# Mutating an antibody Fv against a DUF2283 domain-containing protein

The target was a DUF2283 domain-containing protein from Bacillales: MYVQKENEKINYDKEHDVLYIFIGPPRMAYEDEVSPGIFLRKDDDTDEVIGAIIMGYRKIDIDHLINVIPFQIDFKRINEQFIN

The starting Fv, numbered sequentially along each chain: VH: QVQLLESGGKLVKPGGSLRLSCAASGFTDDDDSGIWIRQAPGKGLEWISYIGSLGLISIYADSLMGRFTISRDNAKNSLYLQMNSLRTEDTAVYYCAREDVVYDDGGTEIEKIAHWGQGTLVTVSS VL: DIVMTQSPLSLPVTPGEPASISCRSSQSLLYSDGNNYLEWYLQKPGQSPQLLIYLASNRASGVPDRFSGSGSGTDFTLKISRVEAEDAGVYYCMQTYEFRRTFGGGTKVEIK

This is the structural model for those sequences.
Amino acid sequence: MYVQKENEKINYDKEHDVLYIFIGPPRMAYEDEVSPGIFLRKDDDTDEVIGAIIMGYRKIDIDHLINVIPFQIDFKRINEQFIN
Amino acid sequence: QVQLLESGGKLVKPGGSLRLSCAASGFTDDDDSGIWIRQAPGKGLEWISYIGSLGLISIYADSLMGRFTISRDNAKNSLYLQMNSLRTEDTAVYYCAREDVVYDDGGTEIEKIAHWGQGTLVTVSS
Amino acid sequence: DIVMTQSPLSLPVTPGEPASISCRSSQSLLYSDGNNYLEWYLQKPGQSPQLLIYLASNRASGVPDRFSGSGSGTDFTLKISRVEAEDAGVYYCMQTYEFRRTFGGGTKVEIK
């Protein structure tokens, strides 16, 4: 049932180059585009950031992602484990 | 039986750095998030940082962003807190904690802090 | 951040008598799933905190049934129906409504 039973989920759509990040237990969320192709997942009730959706991931400057995403991401490990 | 043990707390001077470790034993795969919480002498509890089960995403209390780094090594079942640019107001007992998952009547997944370490004292003084 | 306010700050109690501790949040902790995201902890002298209540009213495993939590929205209460000596310590509420948790200031329960 829970292949990933953790409160951290990373999913990479290789065909479309989209990185999905989910933080915490499942909650209803809306998407807030904070930069072209970069969306913050926000809790419907609290507006708290609970993830991100990054379109064009391989092409985006990592320094830009650090600037606009309010949580810390280990990009090196993500690239090693999910991208390459 | 789940056990968490912090280590590394000691006396350091302001501006110094210190790394805390938290070793876990007795955990199953349903323990997934790591947390650091601190308590200044004679004061209340303060949540300070969180790290996801894979160690890829971390979140910090606003007042501590940039000075502290949480990390984990799942092969060693260990949680870490790197503290830099320490200030006297960082003097506290530091607890590591792990969240358990429970489900309510409707099947909603709920996290709760069910496992706390014994704490390790960090003293920041000139 | 959500501010959690506890009262009283100190609560002397005679063994065998009831005790009641109040926790108030600066905003509602009632989420759209119908749950109030509020936890209660006890820190006994010289020990780390231990979970008593989650989702405002559910007792954690191993917690005696003399402990009960109630309330909704912004006002929450922890009750001890008959205080025992081992119940001495500092009680904290904590909201889990937001990911960045915050604790109340604590209520020290002393056995007279």

All structures and binding outcomes described here came from calculation, and none was measured.

## Light S32T

Light S32, in CDR-L1, hydrogen-bonded to target D45 through both its backbone and its side chain. With threonine there, predicted binding was essentially unchanged, and the starting Fv remained the working design. T32 kept the backbone bond but rested against D45 in place of the side-chain bond, while heavy D31 picked up target Q4. Either small hydroxyl residue seemed acceptable.

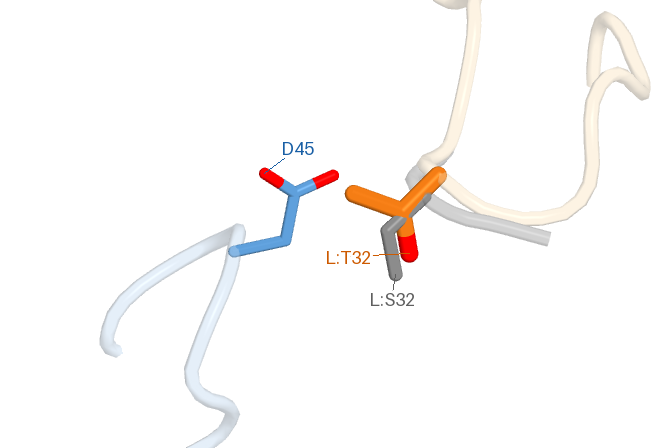
Light S32T beside target D45, with the old side chain gray, the new one orange and target residues blue, as in all the close-ups. These views use one predicted model apiece and draw its polar contacts as dashes; the text goes by what most predictions agree on, which may be fewer bonds.

## Heavy S58L

Heavy S58, in CDR-H2, made a main-chain hydrogen bond with the backbone of target Q72. The calculation disfavored leucine, and it was set aside. L58 preserved that bond and added packing on Q72, but heavy L54 and G55 lost contacts with target E8, and heavy E111 lost its bond to target N7. The extra bulk may have unsettled the rest of the loop.

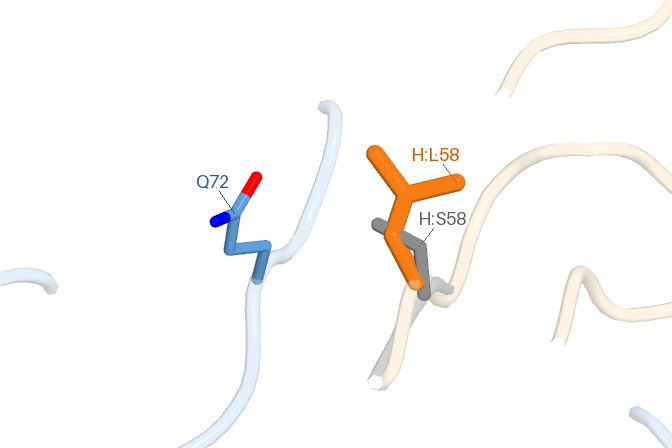
Heavy S58L with target Q72.

## Heavy L56K

Heavy L56 lay against target I10, R77 and I78, and its backbone bonded to E8 and D74. The lysine design was predicted to bind more weakly and was dropped. The Fv took a different pose, with K56 against target E31. A charged amine was probably a poor match for a site lined by isoleucines and an arginine.

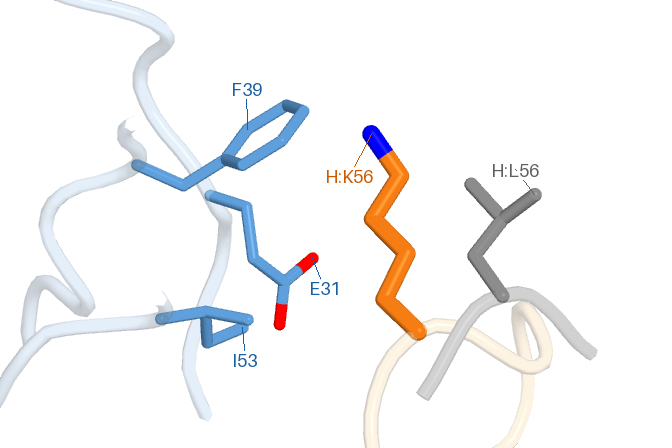
Heavy L56K with target E31, F39 and I53, the old binder superimposed on the new pose.

## Heavy S58Y

This mutation put an aromatic ring on heavy S58, the backbone partner of target Q72. It was strongly disfavored by the calculation, so serine stayed. Y58 retained the main-chain bond and packed on target Q72 and D74, and heavy Y50 gained a bond to the backbone of target N7. Those added contacts did not explain the penalty, though it fitted the idea that this position had little tolerance for bulk.

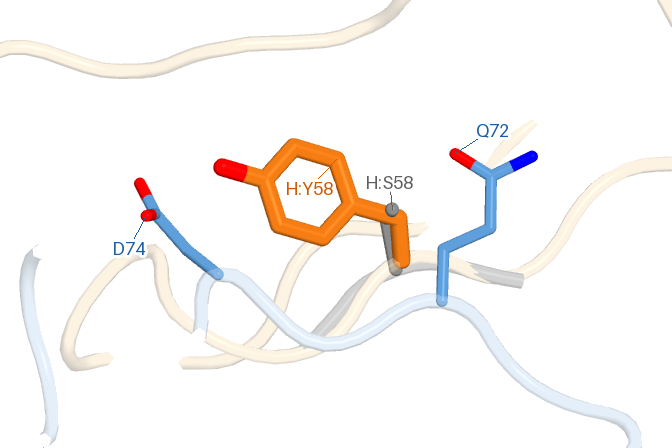
Heavy S58Y with target Q72 and D74.

## Heavy G55K

The backbone of heavy G55 hydrogen-bonded to target E8 and R77. With lysine in its place, the Fv was predicted to bind far more weakly, and the mutation was discarded. The pose changed and K55 found no stable partner. Glycine can adopt backbone angles that other residues resist, which this turn may have needed; a positive charge near R77 could also have hurt.

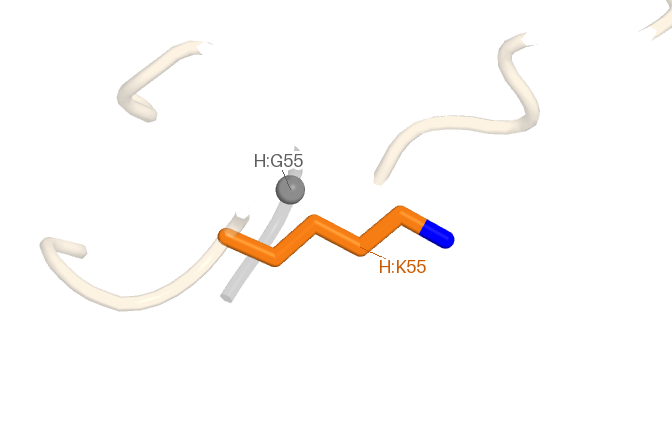
Heavy G55K, with the old binder superimposed on the new pose and no target residue near enough to draw.

## Heavy D32Q

Heavy D32, in CDR-H1, only grazed target N7. The calculation had no real preference between it and glutamine, so aspartate was retained. Q32 brushed target Q4 and N7 without engaging either, suggesting that the charge at this peripheral position mattered little.

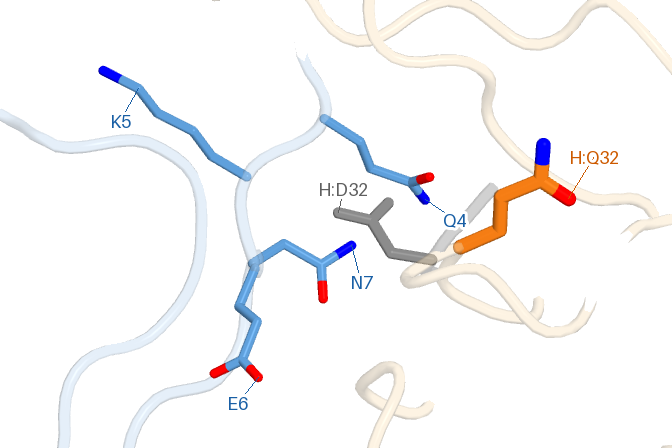
Heavy D32Q near target Q4, K5, E6 and N7.

## Light F99A

Light F99, in CDR-L3, laid its ring against target I23, G24 and E48, and bonded to E48 through its backbone. Cutting it back to alanine gave a design predicted to bind more weakly, which was not kept. A99 held only the backbone bond. Light R100 also lost its backbone bond to E48, and heavy E111 its bond to target N7. The ring probably both covered nonpolar surface and steadied the loop.

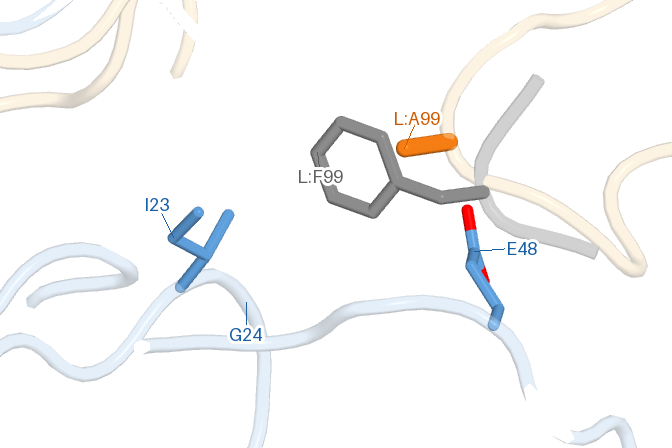
Light F99A with target I23, G24 and E48.

## Light Y31A

Light Y31 packed against target R27, D43 and D45 and hydrogen-bonded to D43. Alanine was disfavored by the calculation, leaving the working design as it was. A31 scarcely reached D45, and heavy L54 came away from target E8. New bonds from heavy Y50 to target N7 and from the light T96 backbone to target R27 evidently did not compensate. Tyrosine likely suited this charged patch by offering a broad face and a hydroxyl together.

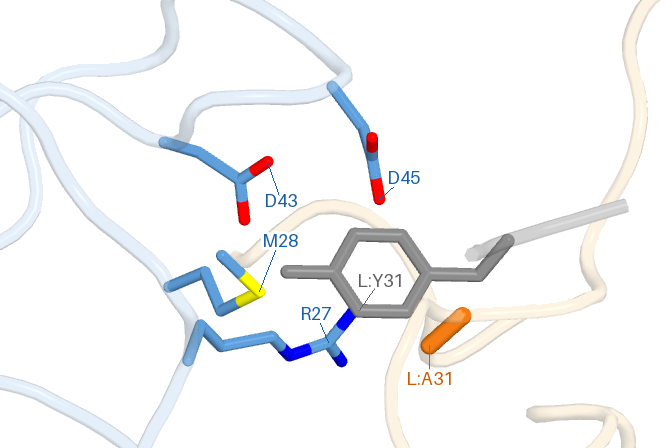
Light Y31A with target R27, M28, D43 and D45.

## Heavy L56I

Here heavy L56, seated against target I10, R77 and I78, was exchanged for its isomer. The design was predicted to bind about as well, and leucine stayed. I56 reproduced the packing and the backbone bonds to target E8 and D74. Elsewhere, heavy Y50 replaced heavy E111 as a partner of target N7, and the heavy R72 backbone bonded to target R77. Taken with the lysine result, this suggested that hydrophobic character mattered more than branching.

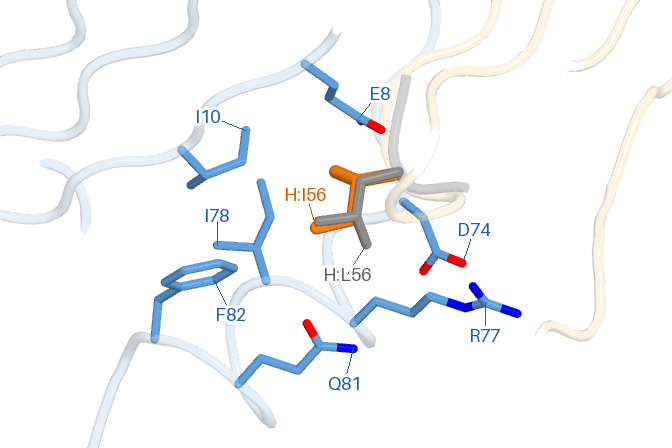
Heavy L56I among target E8, I10, D74, R77, I78, Q81 and F82.

## Light E98R

Light E98, in CDR-L3, rested against target E48, placing acid beside acid. The calculation favored the charge reversal, and this became the working design. R98 packed on E48 much as glutamate had, with no new salt bridge. The likely gain was electrostatic, since a positive side chain now faced an acidic stretch that also included target D43 and D45.

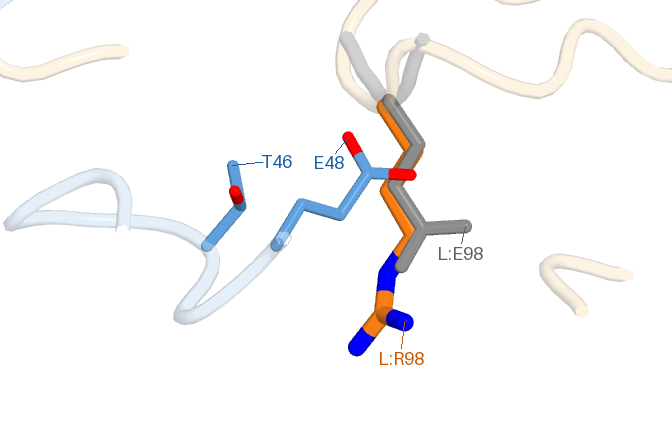
Light E98R with target T46 and E48.

## Light Y97L

In the new working design, light Y97 packed on target T46. The leucine version was predicted to bind more tightly and was carried forward along with light E98R. L97 kept the T46 contact and restored a backbone bond to target R27 that the starting Fv had made. Light Y31 now reached T46 too, although light S32 lost its side-chain bond to target D45 and heavy E111 its bond to target N7. The smaller residue may have let the light-chain loops settle more comfortably around T46.

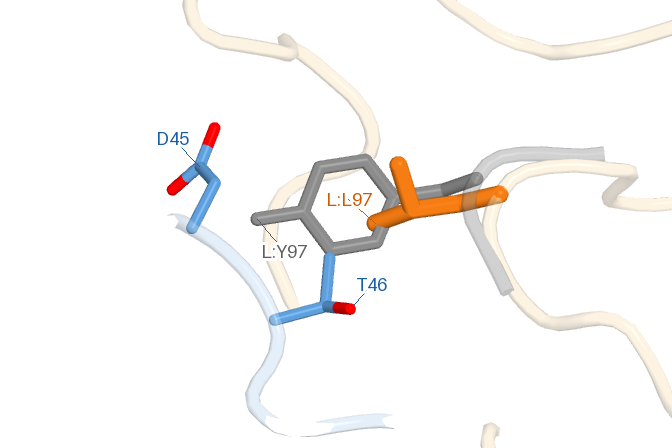
Light Y97L with target D45 and T46.

## Heavy E109L

Heavy E109, in CDR-H3, lay across target P25 and P26. Leucine left predicted binding about where it was and was not adopted. L109 packed on P25 alone. Prolines offer nonpolar surface, but the methylenes of glutamate apparently covered them well enough.

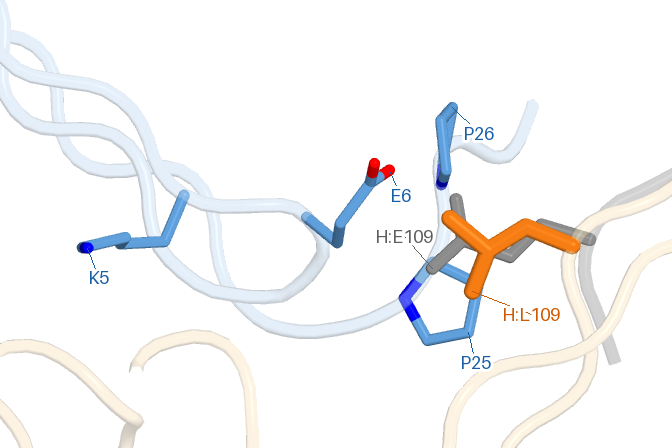
Heavy E109L near target K5, E6, P25 and P26.

## Heavy D29Q

Heavy D29, in CDR-H1, had no consistent contact with the target. Glutamine was neither favored nor disfavored to any clear degree, so the working design kept aspartate. Q29 made only glancing contact with target K5, presumably too little to matter.

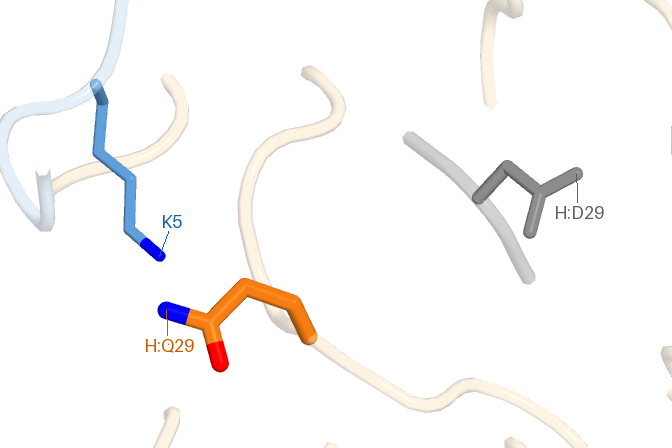
Heavy D29Q near target K5, the old binder superimposed on the new pose.

## Heavy G52E

Heavy G52, in CDR-H2, made marginal contact with target N7 and E8. The glutamate design was predicted to bind about the same and was not taken forward. E52 just reached target K9, while heavy S33 and S53 lost bonds to N7 and the S53 backbone lost its bond to E8. A weak attraction to K9 might have offset those losses, but the contacts did not settle the question.

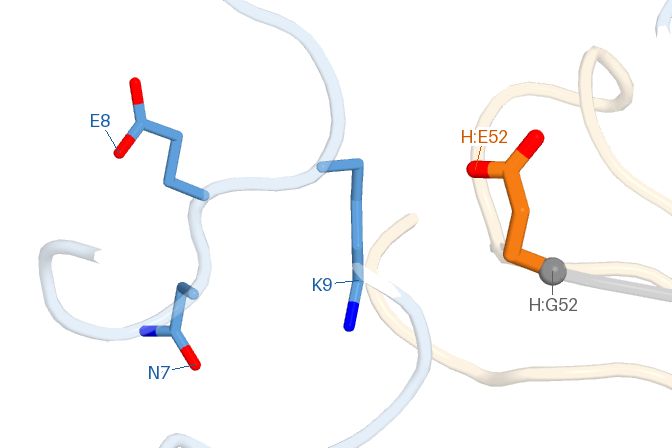
Heavy G52E with target N7, E8 and K9.

## Heavy S58L with light E98R + Y97L in place

Heavy S58 still paired with the backbone of target Q72 when leucine was tried on this background. The calculation strongly disfavored it, and serine was retained. L58 again kept the main-chain bond and packed on Q72. Light S32 regained its bond to target D45, but heavy G55 lost its bonds to target E8 and R77, and heavy S33 its bond to target N7. Both larger residues tried at heavy 58 had thus been penalized despite added local contact, perhaps because they strained the seating of CDR-H2.

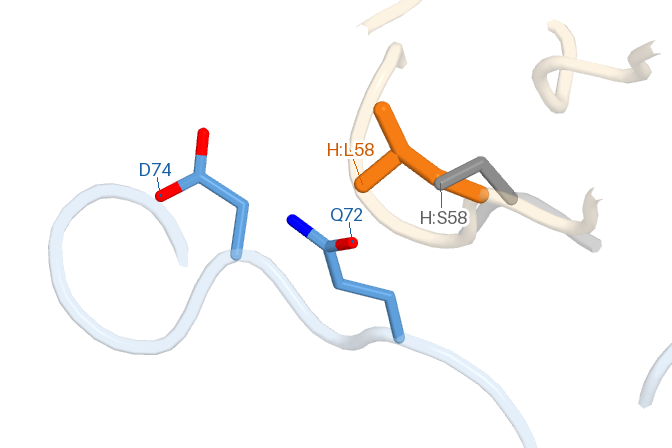
Heavy S58L with target Q72 and D74.

## Heavy Y50W

Heavy Y50, at the base of CDR-H2, only skimmed target N7, I23 and G24. With tryptophan, the Fv was predicted to bind more tightly, and the mutation was kept. W50 packed properly on N7 and I23. Heavy D29 formed a salt bridge with target K5 and the heavy D31 backbone bonded to N7, while heavy S33 gave up its N7 bond. The larger indole probably filled space that tyrosine had left open, and may have helped position the target's N-terminal segment against CDR-H1.

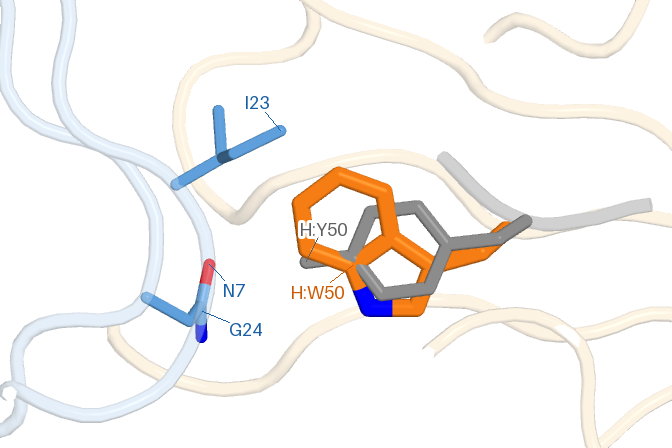
Heavy Y50W with target N7, I23 and G24.

## What the target wanted from a binder

The best design carried heavy Y50W and light E98R + Y97L. It was predicted to bind far more tightly than the starting Fv, with a confidently modelled interface.

Its sequence was: VH: QVQLLESGGKLVKPGGSLRLSCAASGFTDDDDSGIWIRQAPGKGLEWISWIGSLGLISIYADSLMGRFTISRDNAKNSLYLQMNSLRTEDTAVYYCAREDVVYDDGGTEIEKIAHWGQGTLVTVSS VL: DIVMTQSPLSLPVTPGEPASISCRSSQSLLYSDGNNYLEWYLQKPGQSPQLLIYLASNRASGVPDRFSGSGSGTDFTLKISRVEAEDAGVYYCMQTLRFRRTFGGGTKVEIK

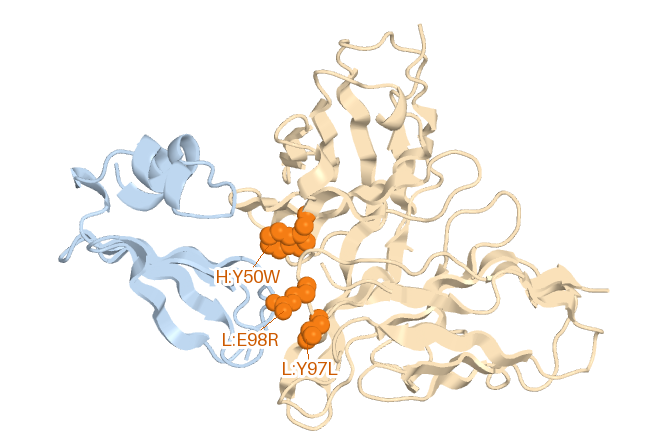
The final complex, with the target pale blue, the binder pale orange and the side chains that differ from the start shown as orange spheres.

The predictions favored an intact CDR-H2 at the core of the interface, with the backbone of heavy residues 53 to 58 bonding to target N7, E8, Q72, D74 and R77. They preferred glycine at heavy 55, leucine or isoleucine at heavy 56, and a small serine at heavy 58. Heavy I57 sat among target I10, I21, I23, F71 and I73 and looked like a hydrophobic anchor, though it was never mutated.

Around that core, the calculations favored aromatic rings at heavy W50 and light F99, both against target I23, and at light Y31, against R27, D43 and D45. They also favored leucine over tyrosine at light 97, beside target T46, and arginine at light 98, facing target E48. The substitutions tried at heavy 29, 32, 52 and 109 and light 32 made little predicted difference.

The things to avoid, by these predictions, were lysine at heavy 55 or 56, bulk at heavy 58, removal of the rings at light 31 or 99, and an acid at light 98. Extra contact was favored where it appeared to fill a gap, as at heavy 50, but not at heavy 58, where the backbone already held the target.